# Side-chain replacements in a minibinder against Exportin-T

The target was Exportin-T from Clupeocephala, possibly a single domain of it.

Target sequence: MDEQALLGLNPNADACYRQRALAYFEQLKESQDAWEVCAEALAKGIYSDDHVKFFCFQVLEHQIKYRHGALSALQQQLIRETLMKWLQSQVTPTPKTY

Starting binder: SVQRELRRLRRAMAELRRKARKLRSPRLKRFVEEFDRVAVRYLRMLERAARRGEAGVETRVKLLIHVVKAMQLLADQ

Every structure and binding effect described here was predicted by computation, not measured.

## Step 1: Q77T

Here Q77T kept predicted binding about steady. Binder Gln77, in the terminal loop, only grazed target His68 and Gln76. Threonine did likewise and also brushed target Arg80, so neither side chain had much hold. The starting design remained the parent, the best design so far and the basis for the next step.

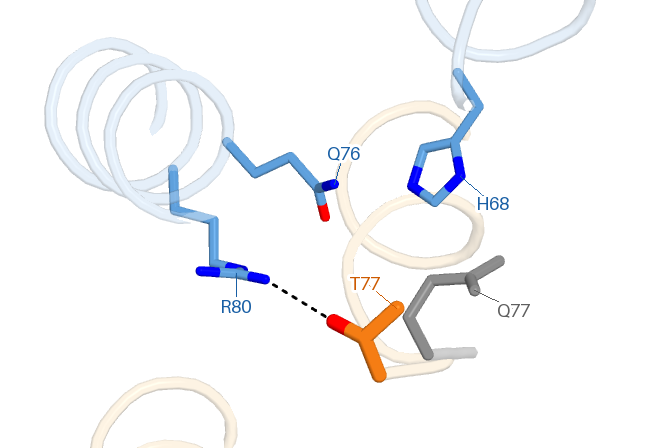
Q77T is shown with the old side chain in gray, the new one in orange, and target His68, Gln76 and Arg80 in blue. Only one of the repeated predictions is pictured each time, with dashes for its possible hydrogen bonds; the text goes by what most predictions agree on, which may be fewer bonds.

## Step 2: L28F

The predicted outcome of L28F for target engagement was a large improvement. Both leucine and phenylalanine at this helix 2 position lay against target Arg80, but a flat ring may suit arginine's planar guanidinium group better.

Elsewhere, binder His66 and Ala70 gained contact with target Glu61 and Leu83, respectively, and binder Gln77 formed a hydrogen bond to target His68. Binder Phe31, Met71 and Leu74 let go of target Glu81, Arg80 and Gln76, respectively. L28F was carried forward.

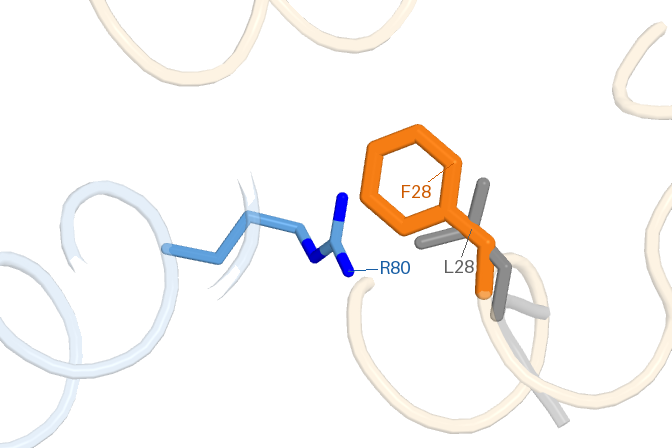
L28F is shown beside target Arg80.

## Step 3: T59S

The effect of T59S on computed binding was strongly detrimental. Binder Thr59, in helix 3, rested against target Asp50 and Phe54, which serine scarcely reached. Serine keeps the hydroxyl but lacks the methyl group, so that methyl probably supplied useful packing. The parent kept Thr59.

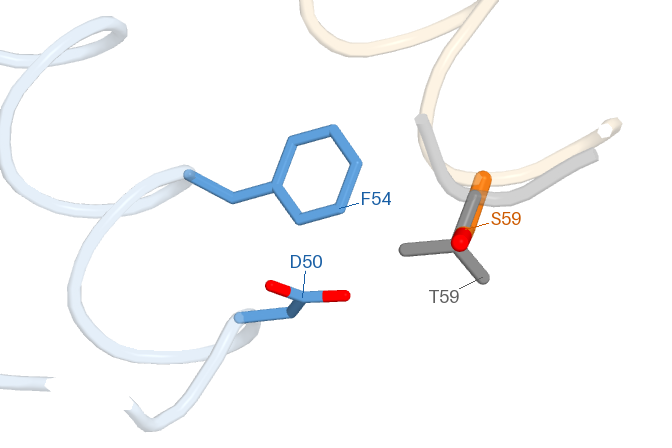
T59S is shown with target Asp50 and Phe54.

## Step 4: A70L

With A70L, the complex was predicted to form less readily. Binder Ala70, in helix 3, touched target Leu83, and leucine also reached target Phe57, Leu60 and Glu61. Meanwhile binder His66 shifted from target Phe54 and Glu61 to Phe57. The added bulk may have crowded this neighbor, and the replacement was dropped.

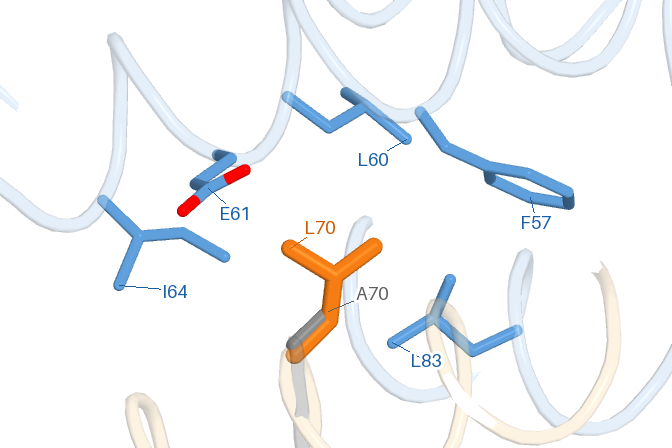
A70L is shown among target Phe57, Leu60, Glu61, Ile64 and Leu83.

## Step 5: S25D

Here S25D raised predicted binding. Neither residue at this loop position made lasting contact with the target, and binder Arg41 lost its packing against target Val91, so the contacts did not explain the gain. Aspartate might have stabilized the start of helix 2. This variant became the parent.

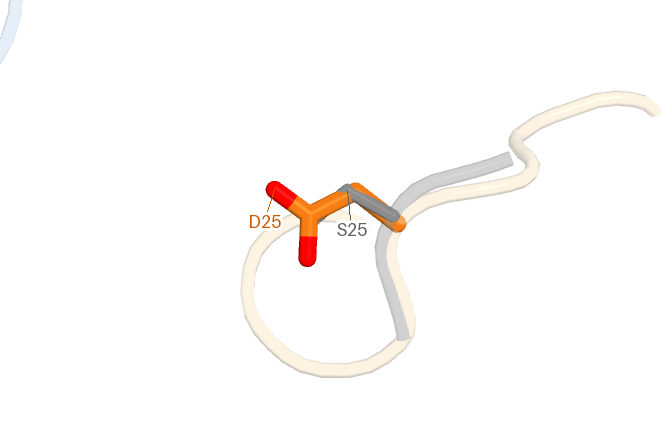
S25D is shown with no target residue near enough to draw.

## Step 6: M71F

For modelled engagement of the target, the outcome of M71F was a large loss. Binder Met71, in helix 3, lay against target Leu83. Phenylalanine kept that contact and added target Arg80, but binder Phe35 and Ala70 both lost Leu83. A rigid ring may have disrupted packing that flexible methionine allowed. Met71 stayed.

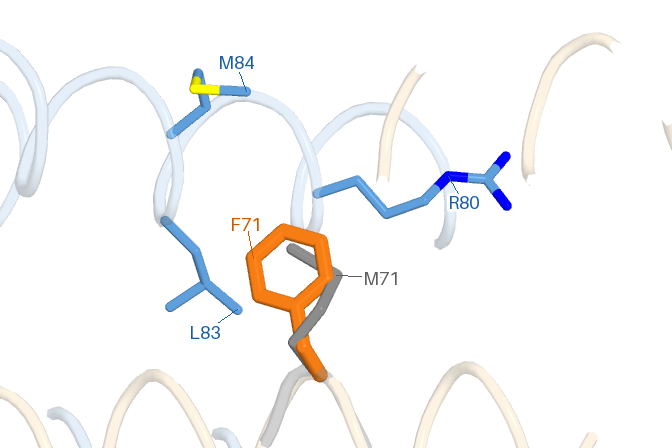
M71F is shown with target Arg80, Leu83 and Met84.

## Step 7: Y42F+L63K

The effect of Y42F+L63K on predicted binding was strongly detrimental. In helix 2, binder Phe42 kept tyrosine's contacts with target Leu87, Gln90 and Val91 and added Trp86, but lacked the hydrogen bond to Gln90. In helix 3, binder Leu63 had sat among target Lys53, Phe54, Phe57 and Trp86, whereas lysine retained only Phe54 and Trp86. Binder Thr59 and Lys62 also lost their packing.

A charge among aromatic rings and a missing hydrogen bond were both plausible costs, but the step could not separate them. Neither replacement was kept.

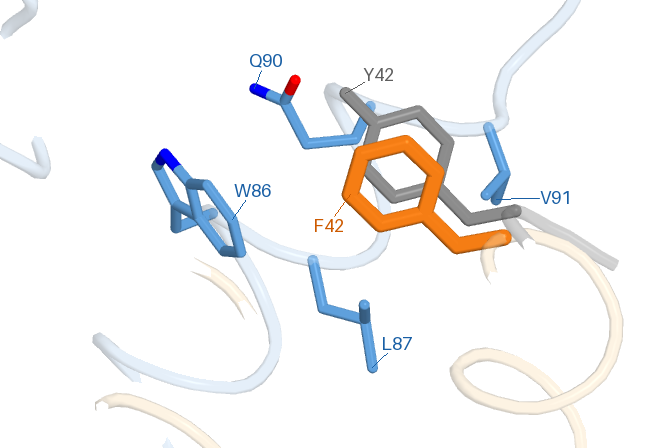
Y42F is shown with target Trp86, Leu87, Gln90 and Val91.

## Step 8: F28E

After F28E, the complex was expected to form far less readily. Glutamate still lay against target Arg80 and formed a salt bridge with it, while binder Gln77 lost its hydrogen bond to target His68. The charge pair apparently could not make up for the ring, perhaps because charged groups must shed water to meet. The parent kept Phe28.

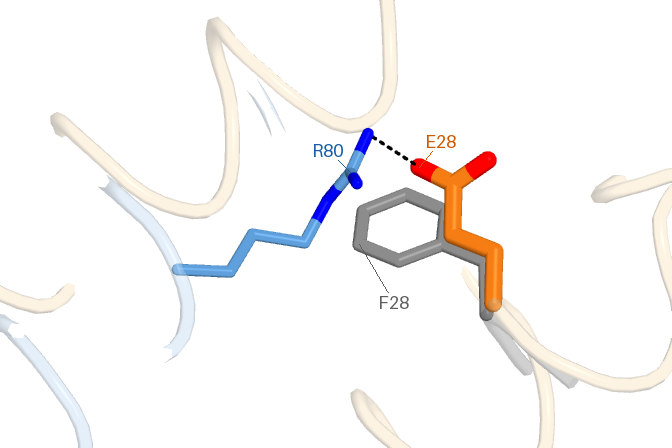
F28E is shown beside target Arg80.

## Step 9: L63S

Here L63S sharply lowered predicted binding. Serine touched only target Phe57, giving up leucine's contacts with target Lys53, Phe54 and Trp86. New contacts elsewhere, including binder Tyr42 with target Trp86, did not compensate. A small polar side chain probably left this aromatic patch poorly filled. Leu63 was retained.

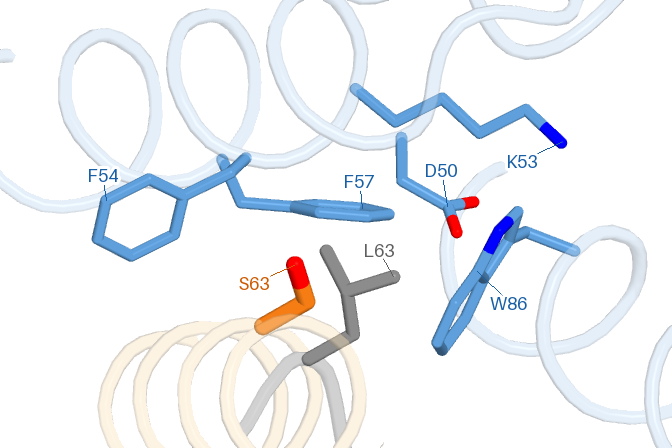
L63S is shown with target Asp50, Lys53, Phe54, Phe57 and Trp86.

## Step 10: E34R+V67A

The computed outcome of E34R+V67A for target engagement was an improvement. Binder position 34, in helix 2, touched target Met84 with either charge. In helix 3, Ala67 kept valine's contacts with target Phe57 and Trp86 but lost Leu83. Binder Leu64 now reached target Trp86, and binder His66 reached target Phe57.

The smaller residue may have let helix 3 settle closer, although this step alone could not assign the credit. Both replacements entered the parent.

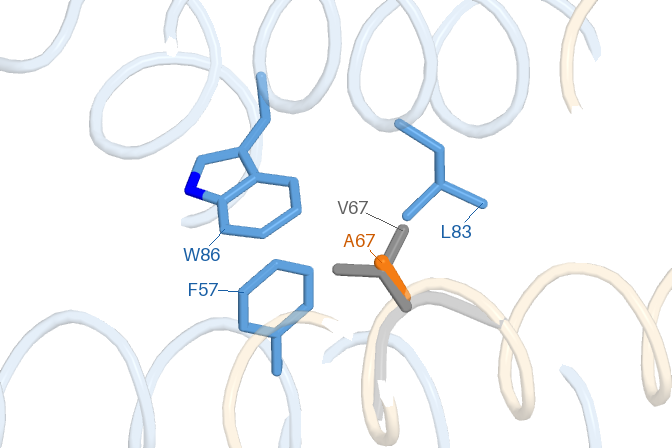
V67A is shown with target Phe57, Leu83 and Trp86.

## Step 11: H66M+A70L

The effect of H66M+A70L on predicted binding was roughly neutral. Binder Met66 kept histidine's packing against target Phe54 and Phe57 but lost its contact and hydrogen bond with target Glu61. Binder Leu70 reached beyond target Leu83 to Phe57, Leu60, Glu61 and Ile64, while binder Leu73 and Leu74 lost some packing.

Gains and losses may have cancelled. Positions 66 and 67 both differed from step 4, so the apparent tolerance of Leu70 could not be traced to either. The parent was unchanged.

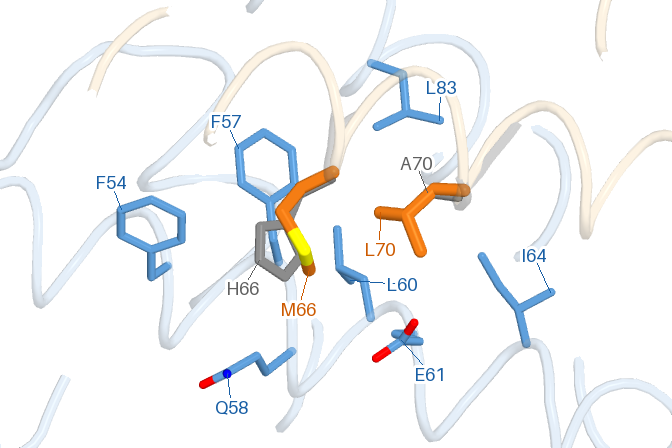
H66M+A70L is shown with target Phe54, Phe57, Gln58, Leu60, Glu61, Ile64 and Leu83.

## Step 12: F28H

With F28H, the complex was predicted to form less readily. Histidine still met target Arg80, and binder Phe31, Met71 and Leu74 regained the contacts they had made with leucine or glutamate at position 28. Histidine's ring is smaller and more polar than phenylalanine's, so the variants together suggested a preference for a broad, nonpolar aromatic face. Phe28 stayed.

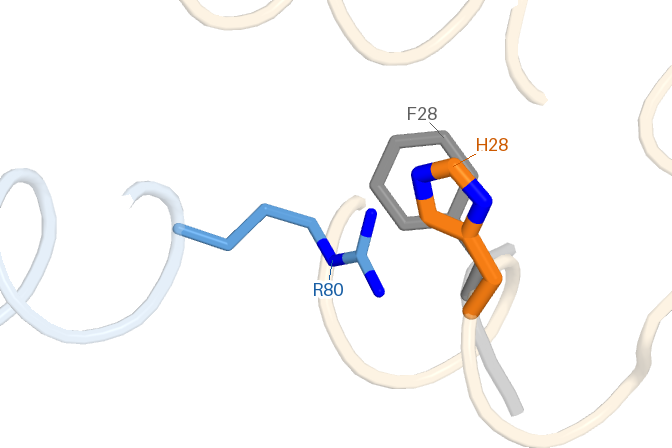
F28H is shown beside target Arg80.

## Step 13: A39M+T59Y

Here A39M+T59Y lowered modelled binding. Binder position 39, in helix 2, only skimmed target Leu87 with either side chain. Binder Tyr59 contacted target Asp50 and Phe54 as threonine had, and binder Leu74 lost target Ile79. The larger residues found no new partners, but the contacts did not reveal which was responsible. Both were discarded.

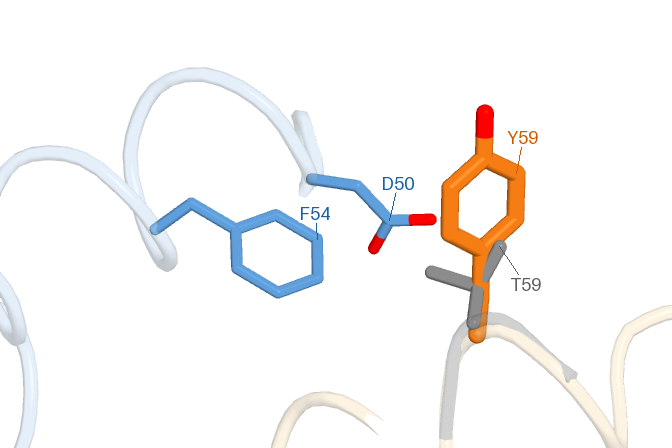
T59Y is shown with target Asp50 and Phe54.

## Step 14: R41E

The predicted outcome of R41E for target engagement was essentially no change. Binder Arg41, in helix 2, made only glancing contact with target Val91, whereas glutamate packed against it. Tolerance of a charge reversal suggested that this position contributed little. The parent kept Arg41.

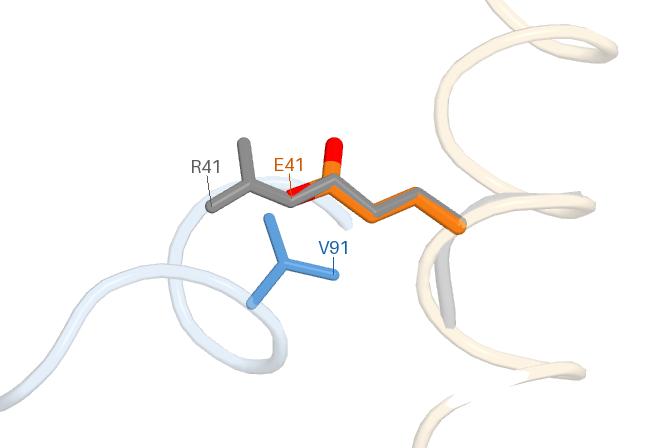
R41E is shown beside target Val91.

## Step 15: F31D+Q77H

The effect of F31D+Q77H on computed binding was detrimental. Binder Phe31, in helix 2, had covered target Arg80 and Met84. Aspartate formed a salt bridge with Arg80 but lost Met84, while binder His77 touched target His68 as glutamine had. Losing the ring seemed the likelier cost, echoing step 8, though neither replacement was tested alone. Neither was kept.

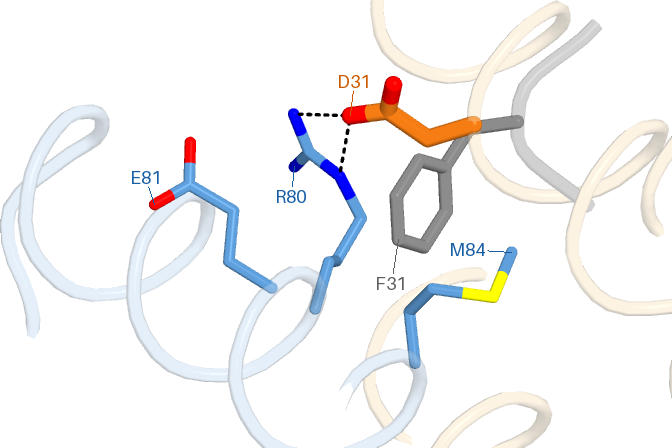
F31D is shown with target Arg80, Glu81 and Met84.

## Step 16: R34E

After R34E, the complex was expected to form about as readily as before. The restored glutamate touched target Met84 as arginine had, and binder Phe31 regained target Glu81. Because this reversal left Ala67 in place, it pointed to V67A as the main source of the gain in step 10. The parent kept Arg34.

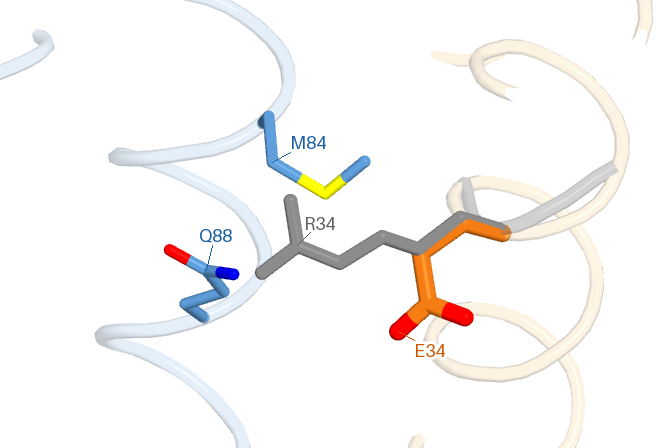
R34E is shown with target Met84 and Gln88.

## The final design and the target's preferences

The best design carried S25D+L28F+E34R+V67A and was predicted to bind far better than the starting binder.

Final binder: SVQRELRRLRRAMAELRRKARKLRDPRFKRFVERFDRVAVRYLRMLERAARRGEAGVETRVKLLIHAVKAMQLLADQ

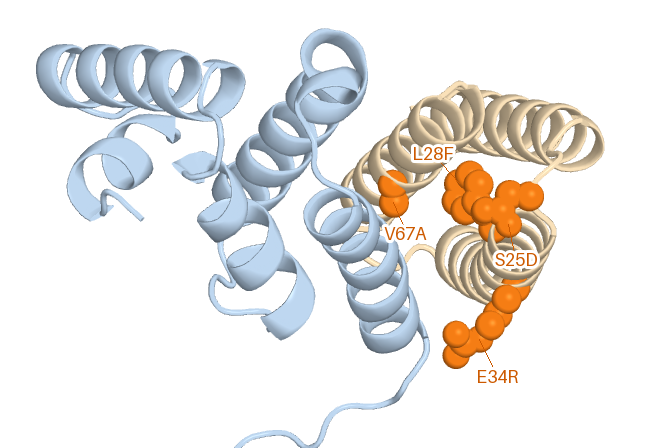
The final complex is shown with the target in pale blue, the binder in pale orange, and side chains that differ from the start as orange spheres.

On binder helix 2, the predictions favored phenylalanine at position 28 against target Arg80, and probably a ring at 31 over target Arg80 and Met84. Binder Phe35, Val38, Tyr42 and Met45 covered the target surface from Leu83 to Val91, with Tyr42 hydrogen bonded to target Gln90, though none was varied alone. Binder positions 34 and 41 accepted either charge, and aspartate was favored at loop position 25, outside the interface.

On helix 3, the predictions favored a close fit: threonine at 59 against target Asp50 and Phe54, leucine at 63 among target Phe54, Phe57 and Trp86, and a small alanine at 67. Beside target Leu83, they favored methionine at 71, with alanine the safer choice at 70.

They argued against trading rings for salt bridges to target Arg80, shrinking binder position 59 or 63 to serine, and placing phenylalanine at 71. Reaching more of the target did not by itself improve predicted binding.